# Tuning a minibinder against a Bradyrhizobium phosphopantetheinyl transferase

The target was a 4'-phosphopantetheinyl transferase superfamily protein from Bradyrhizobium, or possibly one domain of it. Its site combined an arginine-rich helical face, strands carrying acidic residues and a hydrophobic patch.

Target sequence: MIFEEQLSNADRSDSELLLSADEKDRAGRFIFEHDRARFVAARAFLRRVLGQVVGEHPAALIFAYGAHGRPRLSACAPRPDFNLSHAGDVALLAVCWASPIGIDVEAIAPAMDTGTLAGQVMHPNELAAFERLAEHRRTSAFFRLWTRKEAALKAQGSGLFRDPRSLDVGLGQPGDTTVVFLDGAPCAIHDVPAPPDHVAAICAPWGVPCWSTASF

The 72-residue starting binder: MKKYYLADLLAMDGLLTEPVDPEDLDFDPEEFIESDEEQEFPETNMKNVMQLIERGIKFKFIGPYALFSVEE

Predicted starting complex, target first:
Amino acid sequence: MIFEEQLSNADRSDSELLLSADEKDRAGRFIFEHDRARFVAARAFLRRVLGQVVGEHPAALIFAYGAHGRPRLSACAPRPDFNLSHAGDVALLAVCWASPIGIDVEAIAPAMDTGTLAGQVMHPNELAAFERLAEHRRTSAFFRLWTRKEAALKAQGSGLFRDPRSLDVGLGQPGDTTVVFLDGAPCAIHDVPAPPDHVAAICAPWGVPCWSTASF
Amino acid sequence: MKKYYLADLLAMDGLLTEPVDPEDLDFDPEEFIESDEEQEFPETNMKNVMQLIERGIKFKFIGPYALFSVEE
Repeated sequence: MIFEEQLSNADRSDSELLLSADEKDRAGRFIFEHDRARFVAARAFLRRVLGQVVGEHPAALIFAYGAHGRPRLSACAPRPDFNLSHAGDVALLAVCWASPIGIDVEAIAPAMDTGTLAGQVMHPNELAAFERLAEHRRTSAFFRLWTRKEAALKAQGSGLFRDPRSLDVGLGQPGDTTVVFLDGAPCAIHDVPAPPDHVAAICAPWGVPCWSTASF
Repeated sequence: MKKYYLADLLAMDGLLTEPVDPEDLDFDPEEFIESDEEQEFPETNMKNVMQLIERGIKFKFIGPYALFSVEE
């Protein structure tokens, strides 16, 4: 299940009441206020959705963290897997009883020099396909590939981020399903519907049913 | 006046930062940030690196961190 929120809709005071002491401390580590506000709103959104899914008060949820800070529910059985991503005003939360799962959303930045960045993120096969694209198609293709690759890397769950250039998720056409092997297991990458000027993707175990979105 | 920060590139929640006192460094942070040294991207949450680039922030890698400055 995929949940969507516009972070600007969240009341800051109401959101802060849901956060734990460690999340409030983490919020203080963002030097840019818009990043801090988005973190607070995104965490409150996460807590509200998971609270409804597991039948607990949002503020009462207890998270445990892996080596790289990915949260999981520590005091619930059975426990869903979940993954949160936000970019600009948009947050997406995937909740699934099957693992692994990764979701990513990106705001398309038209002024970004995607040609220079492609060599830092793309597998050689992806880069070759990217360089064959007409110039006007490159920005959208870059963010689609990047979003799909981020979803797959987040689903991997290895505790270390791999070199993104070592994973070939393919350039793909919009709406394509891509199969990748993460730690020897087949996973599927799907595009996720996103608001204008955003792209989003989910990576989940092969054979997991089609995902639906809901406003919370 | 420039202030210096370390961004935690492994953070999953966005661009987490900590202030750095330049007097606590064994090197000149401005000279390091402005140097011609090319660096390989470390194993990081690439979303954090991309945010720095998108915002036009000049930085250099130190392990899983990015050292950068902000004008006050």

All structures and outcomes here came from computational prediction, with no experimental measurement. Each candidate was compared with the parent sequence, meaning the best design up to that point.

## The binder's helix and the loop before its second strand

E54->S had this predicted consequence for complex formation: essentially no difference. The helix residue E54 had rested against the target's A109 and M112, which the shorter serine hardly reached. That contact apparently contributed little, and the parent sequence stayed.

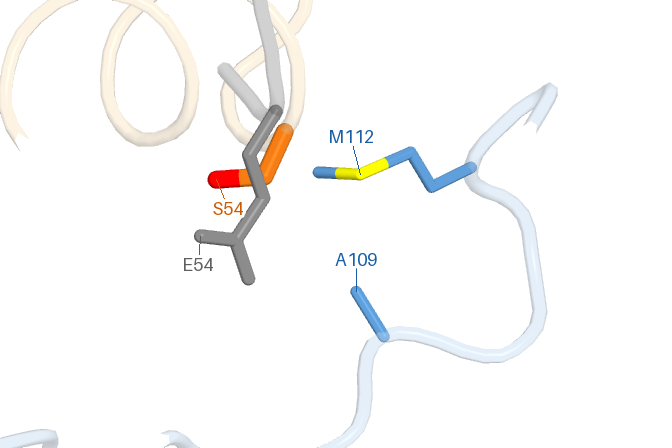
E54->S beside the target's A109 and M112, with the old side chain gray, the new one orange and target residues blue. In every panel, a dashed line is a polar contact in that particular model; the text goes by what most predictions agree on, which may be fewer bonds.

When L15->A went into the binder, predicted affinity fell. The loop leucine had only grazed the target's R29 and F30, yet the alanine candidate had no reliable bound pose. Such light contacts did not explain the loss, though leucine may have helped shape the loop. The mutation was dropped.

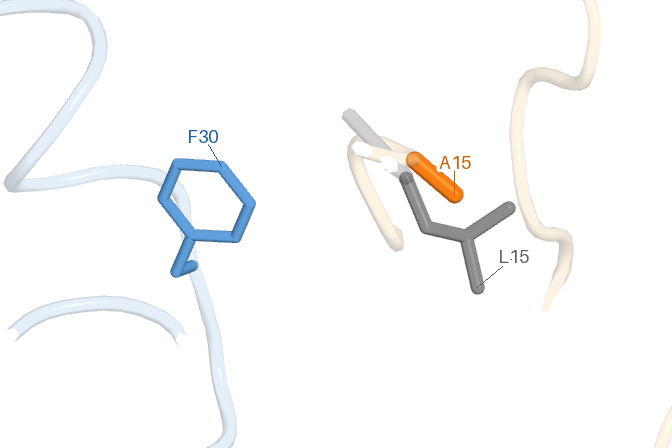
L15->A near the target's F30.

Against the parent sequence, the L16->P/T17->S candidate was predicted to bind more weakly. The binder's L16 had lain against the target's R26, R29 and F30, while T17, in the second strand, hydrogen-bonded to the R29 backbone and touched I31. The candidate could not be placed with confidence and was discarded. Proline may have distorted the approach to the strand, but the two mutations were not separated.

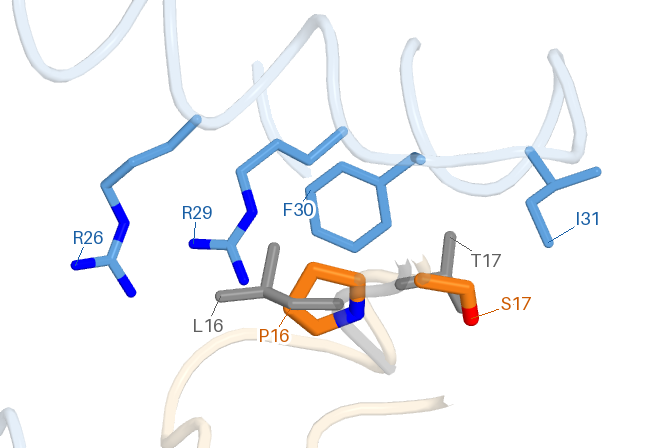
L16->P/T17->S with the target's R26, R29, F30 and I31.

The binder was next altered by D13->P/M50->R, which loosened its modelled grip. In the loop, D13 had formed salt bridges with the target's R26 and R43. On the helix, M50 had nestled among the target's M112, L117, F142 and W146. No dependable pose emerged, and neither mutation was kept. Removing an acid from the arginines and pushing a charge into a greasy patch were both plausible causes.

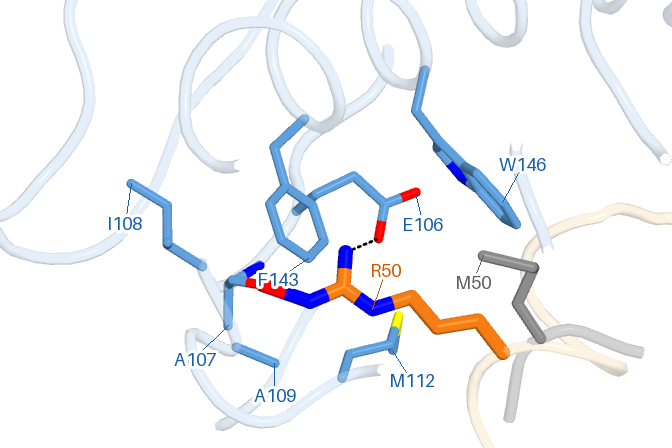
M50->R among target residues including E106, M112, F143 and W146.

## The loop facing the target's arginines

For A11->Q/M12->Y, the computed effect on complex formation was a gain. The binder's A11 had made no stable contact, whereas Q11 hydrogen-bonded to the target's R26. M12 had touched the target's G69, R70, K154 and F161. Y12 kept G69 and R70, added P71, paired its backbone with H68, and hydrogen-bonded to N83 and the L84 backbone.

Tyrosine offers both a flat packing surface and a hydroxyl, which probably suited this partly polar spot, although the credit belonged to the pair. The binder's T17 lost its hydrogen bonds to the target's R29, but the candidate still became the parent sequence.

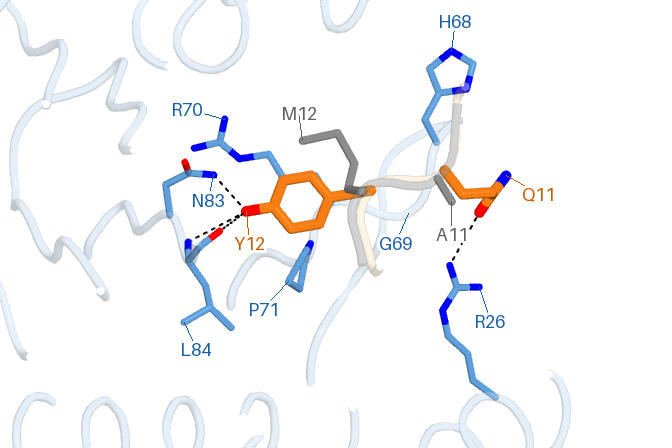
A11->Q/M12->Y with the target's R26, H68, G69, R70, P71, N83 and L84.

With D13->P introduced alone, predicted affinity dropped. Proline managed a backbone hydrogen bond to the target's R26, but gave up the aspartate's salt bridges to R26 and R43 and its packing against F39. This suggested that the arginines favored a negative partner, though proline's rigidity could also have mattered. D13 stayed.

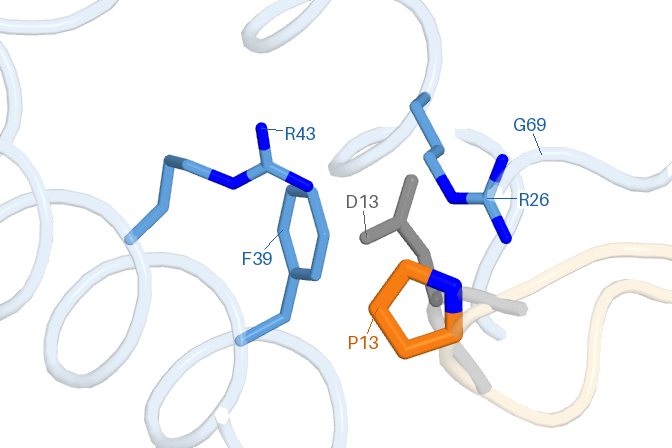
D13->P with the target's R26, F39, R43 and G69.

So, L16->I versus the parent sequence: the candidate was predicted to bind more tightly. Leucine had by now been touching only the target's R29 and F30, and isoleucine reached R26 as well. Next door, the binder's T17 recovered its hydrogen bonds to the R29 backbone and its contact with I31. A beta-branched hydrophobic residue may have favored an extended backbone while covering the nonpolar stems of the arginines. I16 was carried forward.

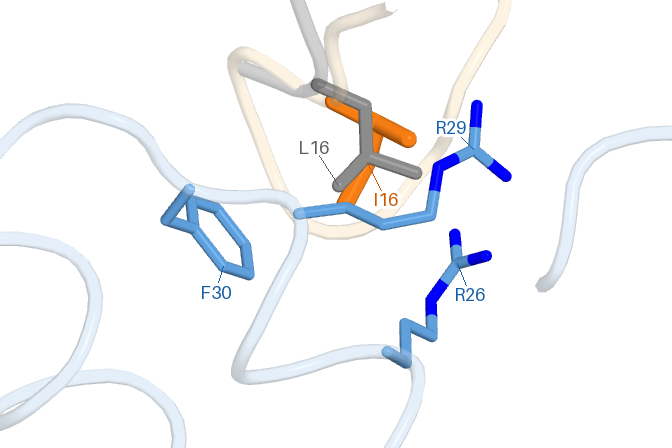
L16->I against the target's R26, R29 and F30.

L10->N/I16->T slackened the binder's predicted hold. In the loop, L10 had leaned on the target's H68, while N10 touched F161 instead. T16 kept the target's R29 and F30 but missed R26, and the binder's D13 also stopped packing against that arginine. Threonine is beta-branched too, so branching without hydrophobic bulk may have been insufficient, though N10 could have been responsible instead. Both were rejected.

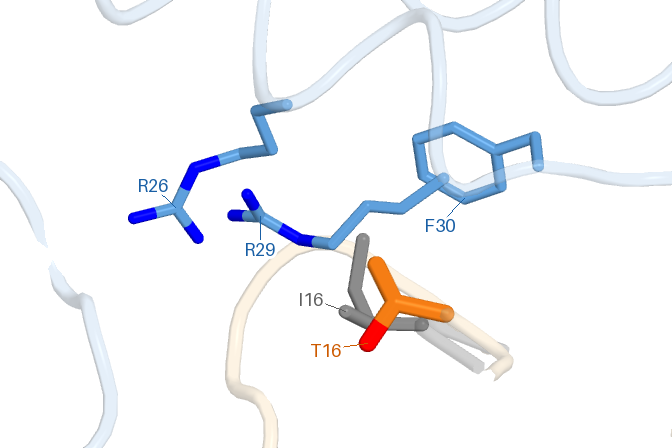
I16->T beside the target's R26, R29 and F30.

The predicted result of D13->L/E43->F was a large loss of binding. Leucine could not replace the salt bridges from D13 to the target's R26 and R43. The binder's E43, in another loop, had touched the target's R162 and D163, sitting close to the latter's like charge. The candidate had no trustworthy pose and was set aside. Its decline fitted a need for aspartate at 13, but the phenylalanine might have contributed.

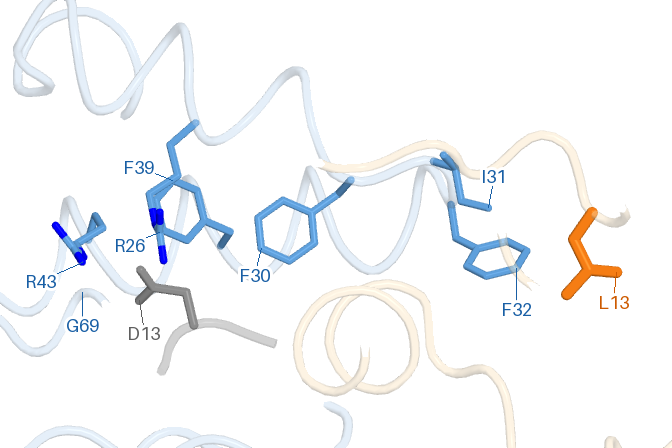
D13->L, laid onto the parent sequence's pose, with target residues including R26, F39 and R43.

## The helix face and the loop-strand junction

When T17->S/M50->F was put into the binder, predicted affinity rose. S17 preserved threonine's backbone pairing with the target's R29 and its contact with I31, while losing a further hydrogen bond to the R29 backbone. F50 retained methionine's contacts with the target's L117, F142 and W146 and added V121. A rigid aromatic ring plausibly filled this hydrophobic patch better, although neither mutation was tested alone. Both entered the parent sequence.

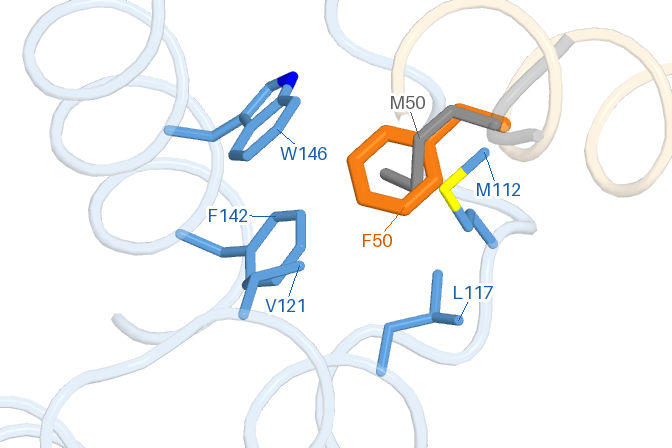
M50->F among the target's M112, L117, V121, F142 and W146.

Set beside that parent sequence, L15->M/K47->A was predicted to bind far more weakly. On the helix, K47 had formed salt bridges with the target's D104 and E106 and hydrogen bonds to S85 and the backbones of H86 and V105. Alanine lost all of these and merely brushed E150. M15 picked up the target's F32, while the binder's S17 lost its backbone pairing with R29. Stripping lysine from an acidic pocket looked costly, but this discarded pair could not establish that.

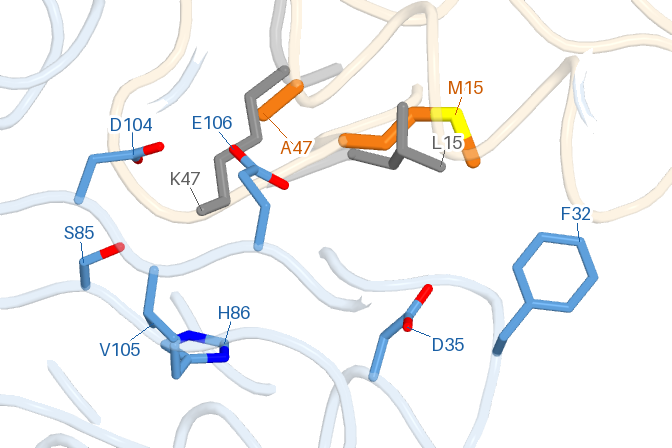
L15->M/K47->A with the target's F32, D35, S85, H86, D104, V105 and E106.

The binder was then altered by L15->M alone, and its computed grip loosened greatly. Leucine had skimmed the target's R29, F30 and D35, and methionine skimmed only F30, a change too small to explain the result. As with alanine, a disturbed loop shape was one possibility. L15 stayed, and since methionine sufficed for a large loss, the previous outcome could not be pinned on K47->A.

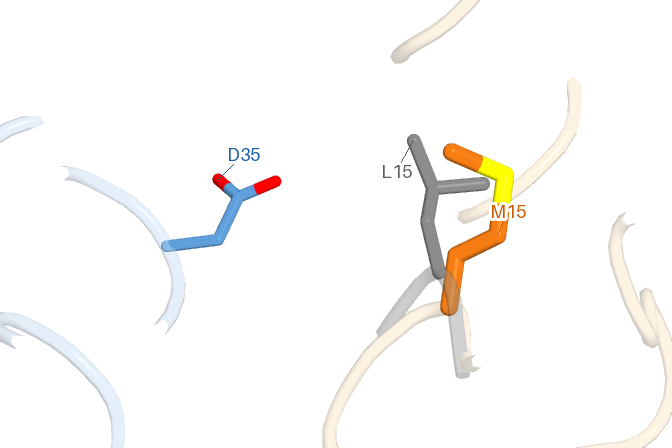
L15->M near the target's D35.

## The loops on either side of the second strand

D13->E/I16->S had a clear predicted consequence for the complex: a large loss. E13 kept the salt bridge to the target's R43, but traded the one to R26 for a backbone hydrogen bond and left F39. S16 scarcely reached the target's R26 and R29, where isoleucine had packed. The binder's Y12 and S17 also lost their bonds to the backbones of the target's L84 and R29, respectively. A longer acid and a smaller, polar neighbor may together have unseated the loop, and neither was retained.

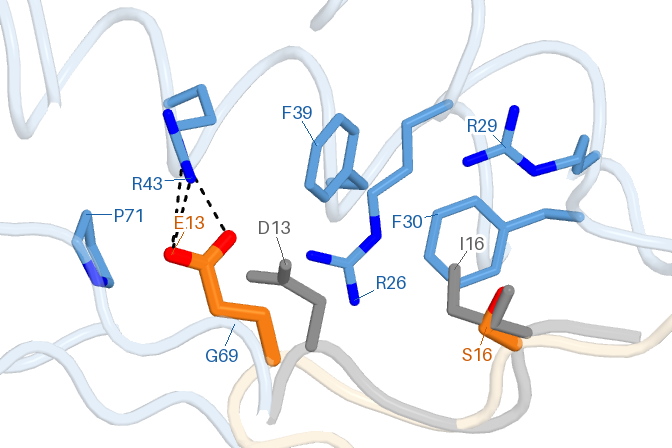
D13->E/I16->S with target residues including R26, R29, F30, F39 and R43.

Putting S17->N/E43->Q into the binder lowered its predicted affinity. N17 made the same contacts as serine with the target's R29 and I31, and Q43 still touched the target's D163 without the like-charge repulsion. The binder's L15 even gained backbone pairing with the target's I31, but E18 lost its salt bridge to R29. That loss may have outweighed the gains, though the contacts gave no firm explanation. The parent sequence stood.

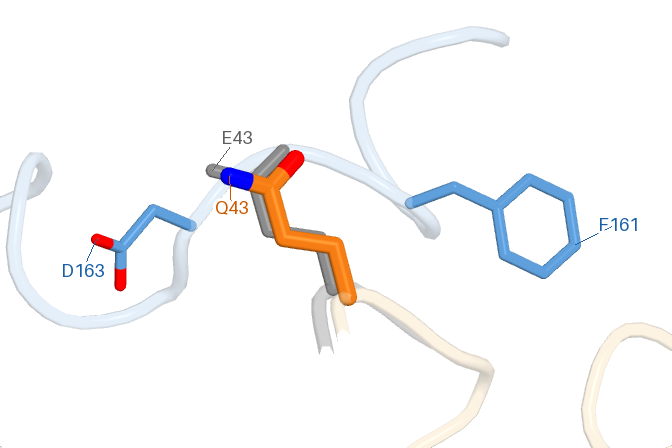
E43->Q near the target's F161 and D163.

So, F41->M against the parent sequence: the candidate was expected to bind less tightly. The loop phenylalanine had rested on the target's L117 and Q120, whereas methionine only grazed Q120, and the binder's E43 lost contact with the target's D163. A broad ring probably covered this edge of the hydrophobic patch better than a flexible chain, so F41 remained.

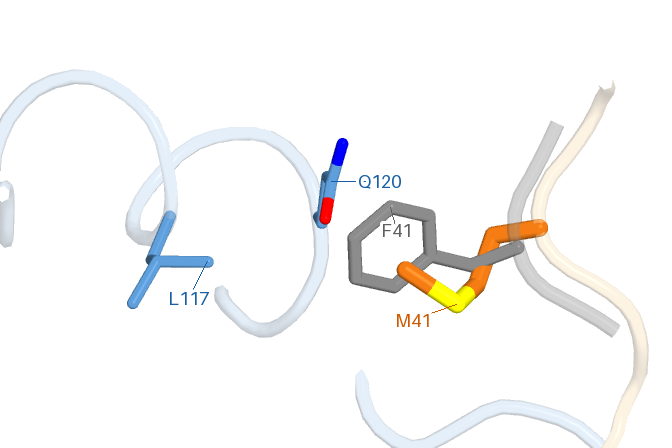
F41->M beside the target's L117 and Q120.

## The whole interface

The best design carried A11->Q/M12->Y/L16->I/T17->S/M50->F. It was predicted to bind far better than the starting binder, with a confidently modelled interface.

Final sequence: MKKYYLADLLQYDGLISEPVDPEDLDFDPEEFIESDEEQEFPETNMKNVFQLIERGIKFKFIGPYALFSVEE

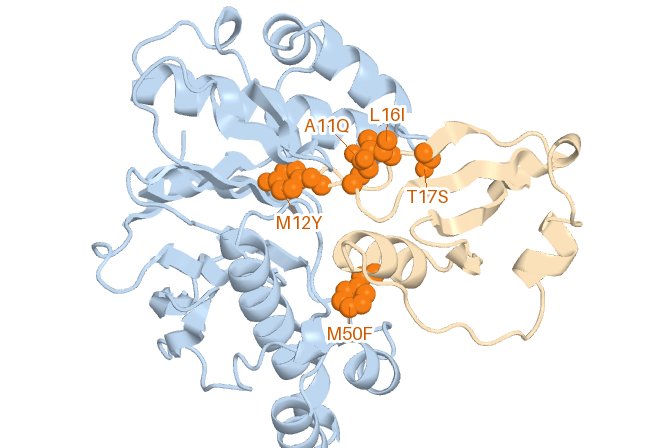
The final complex, with the target pale blue, the binder pale orange and side chains that differ from the start as orange spheres.

In the binder's loop, the predictions favored glutamine at 11 together with tyrosine at 12 for packing and hydrogen bonds, a short acid at 13 facing the target's R26 and R43, and hydrophobic, branched isoleucine at 16. They also favored keeping L15 despite its sparse contacts. Serine at 17 supported backbone pairing with the target's R29, with E18 supplying a salt bridge.

Toward the target's hydrophobic patch, the favored design presented aromatic rings at binder positions 41 and 50, the latter adopted alongside S17. K47 complemented the target's D104 and E106, although its contribution was never isolated, and position 54 tolerated serine.

The predictions argued against proline at binder position 13, alanine or methionine at 15, and methionine at 41. With less certainty, because they came in pairs, they also disfavored leucine or glutamate at 13, proline or small polar residues at 16, and arginine at 50.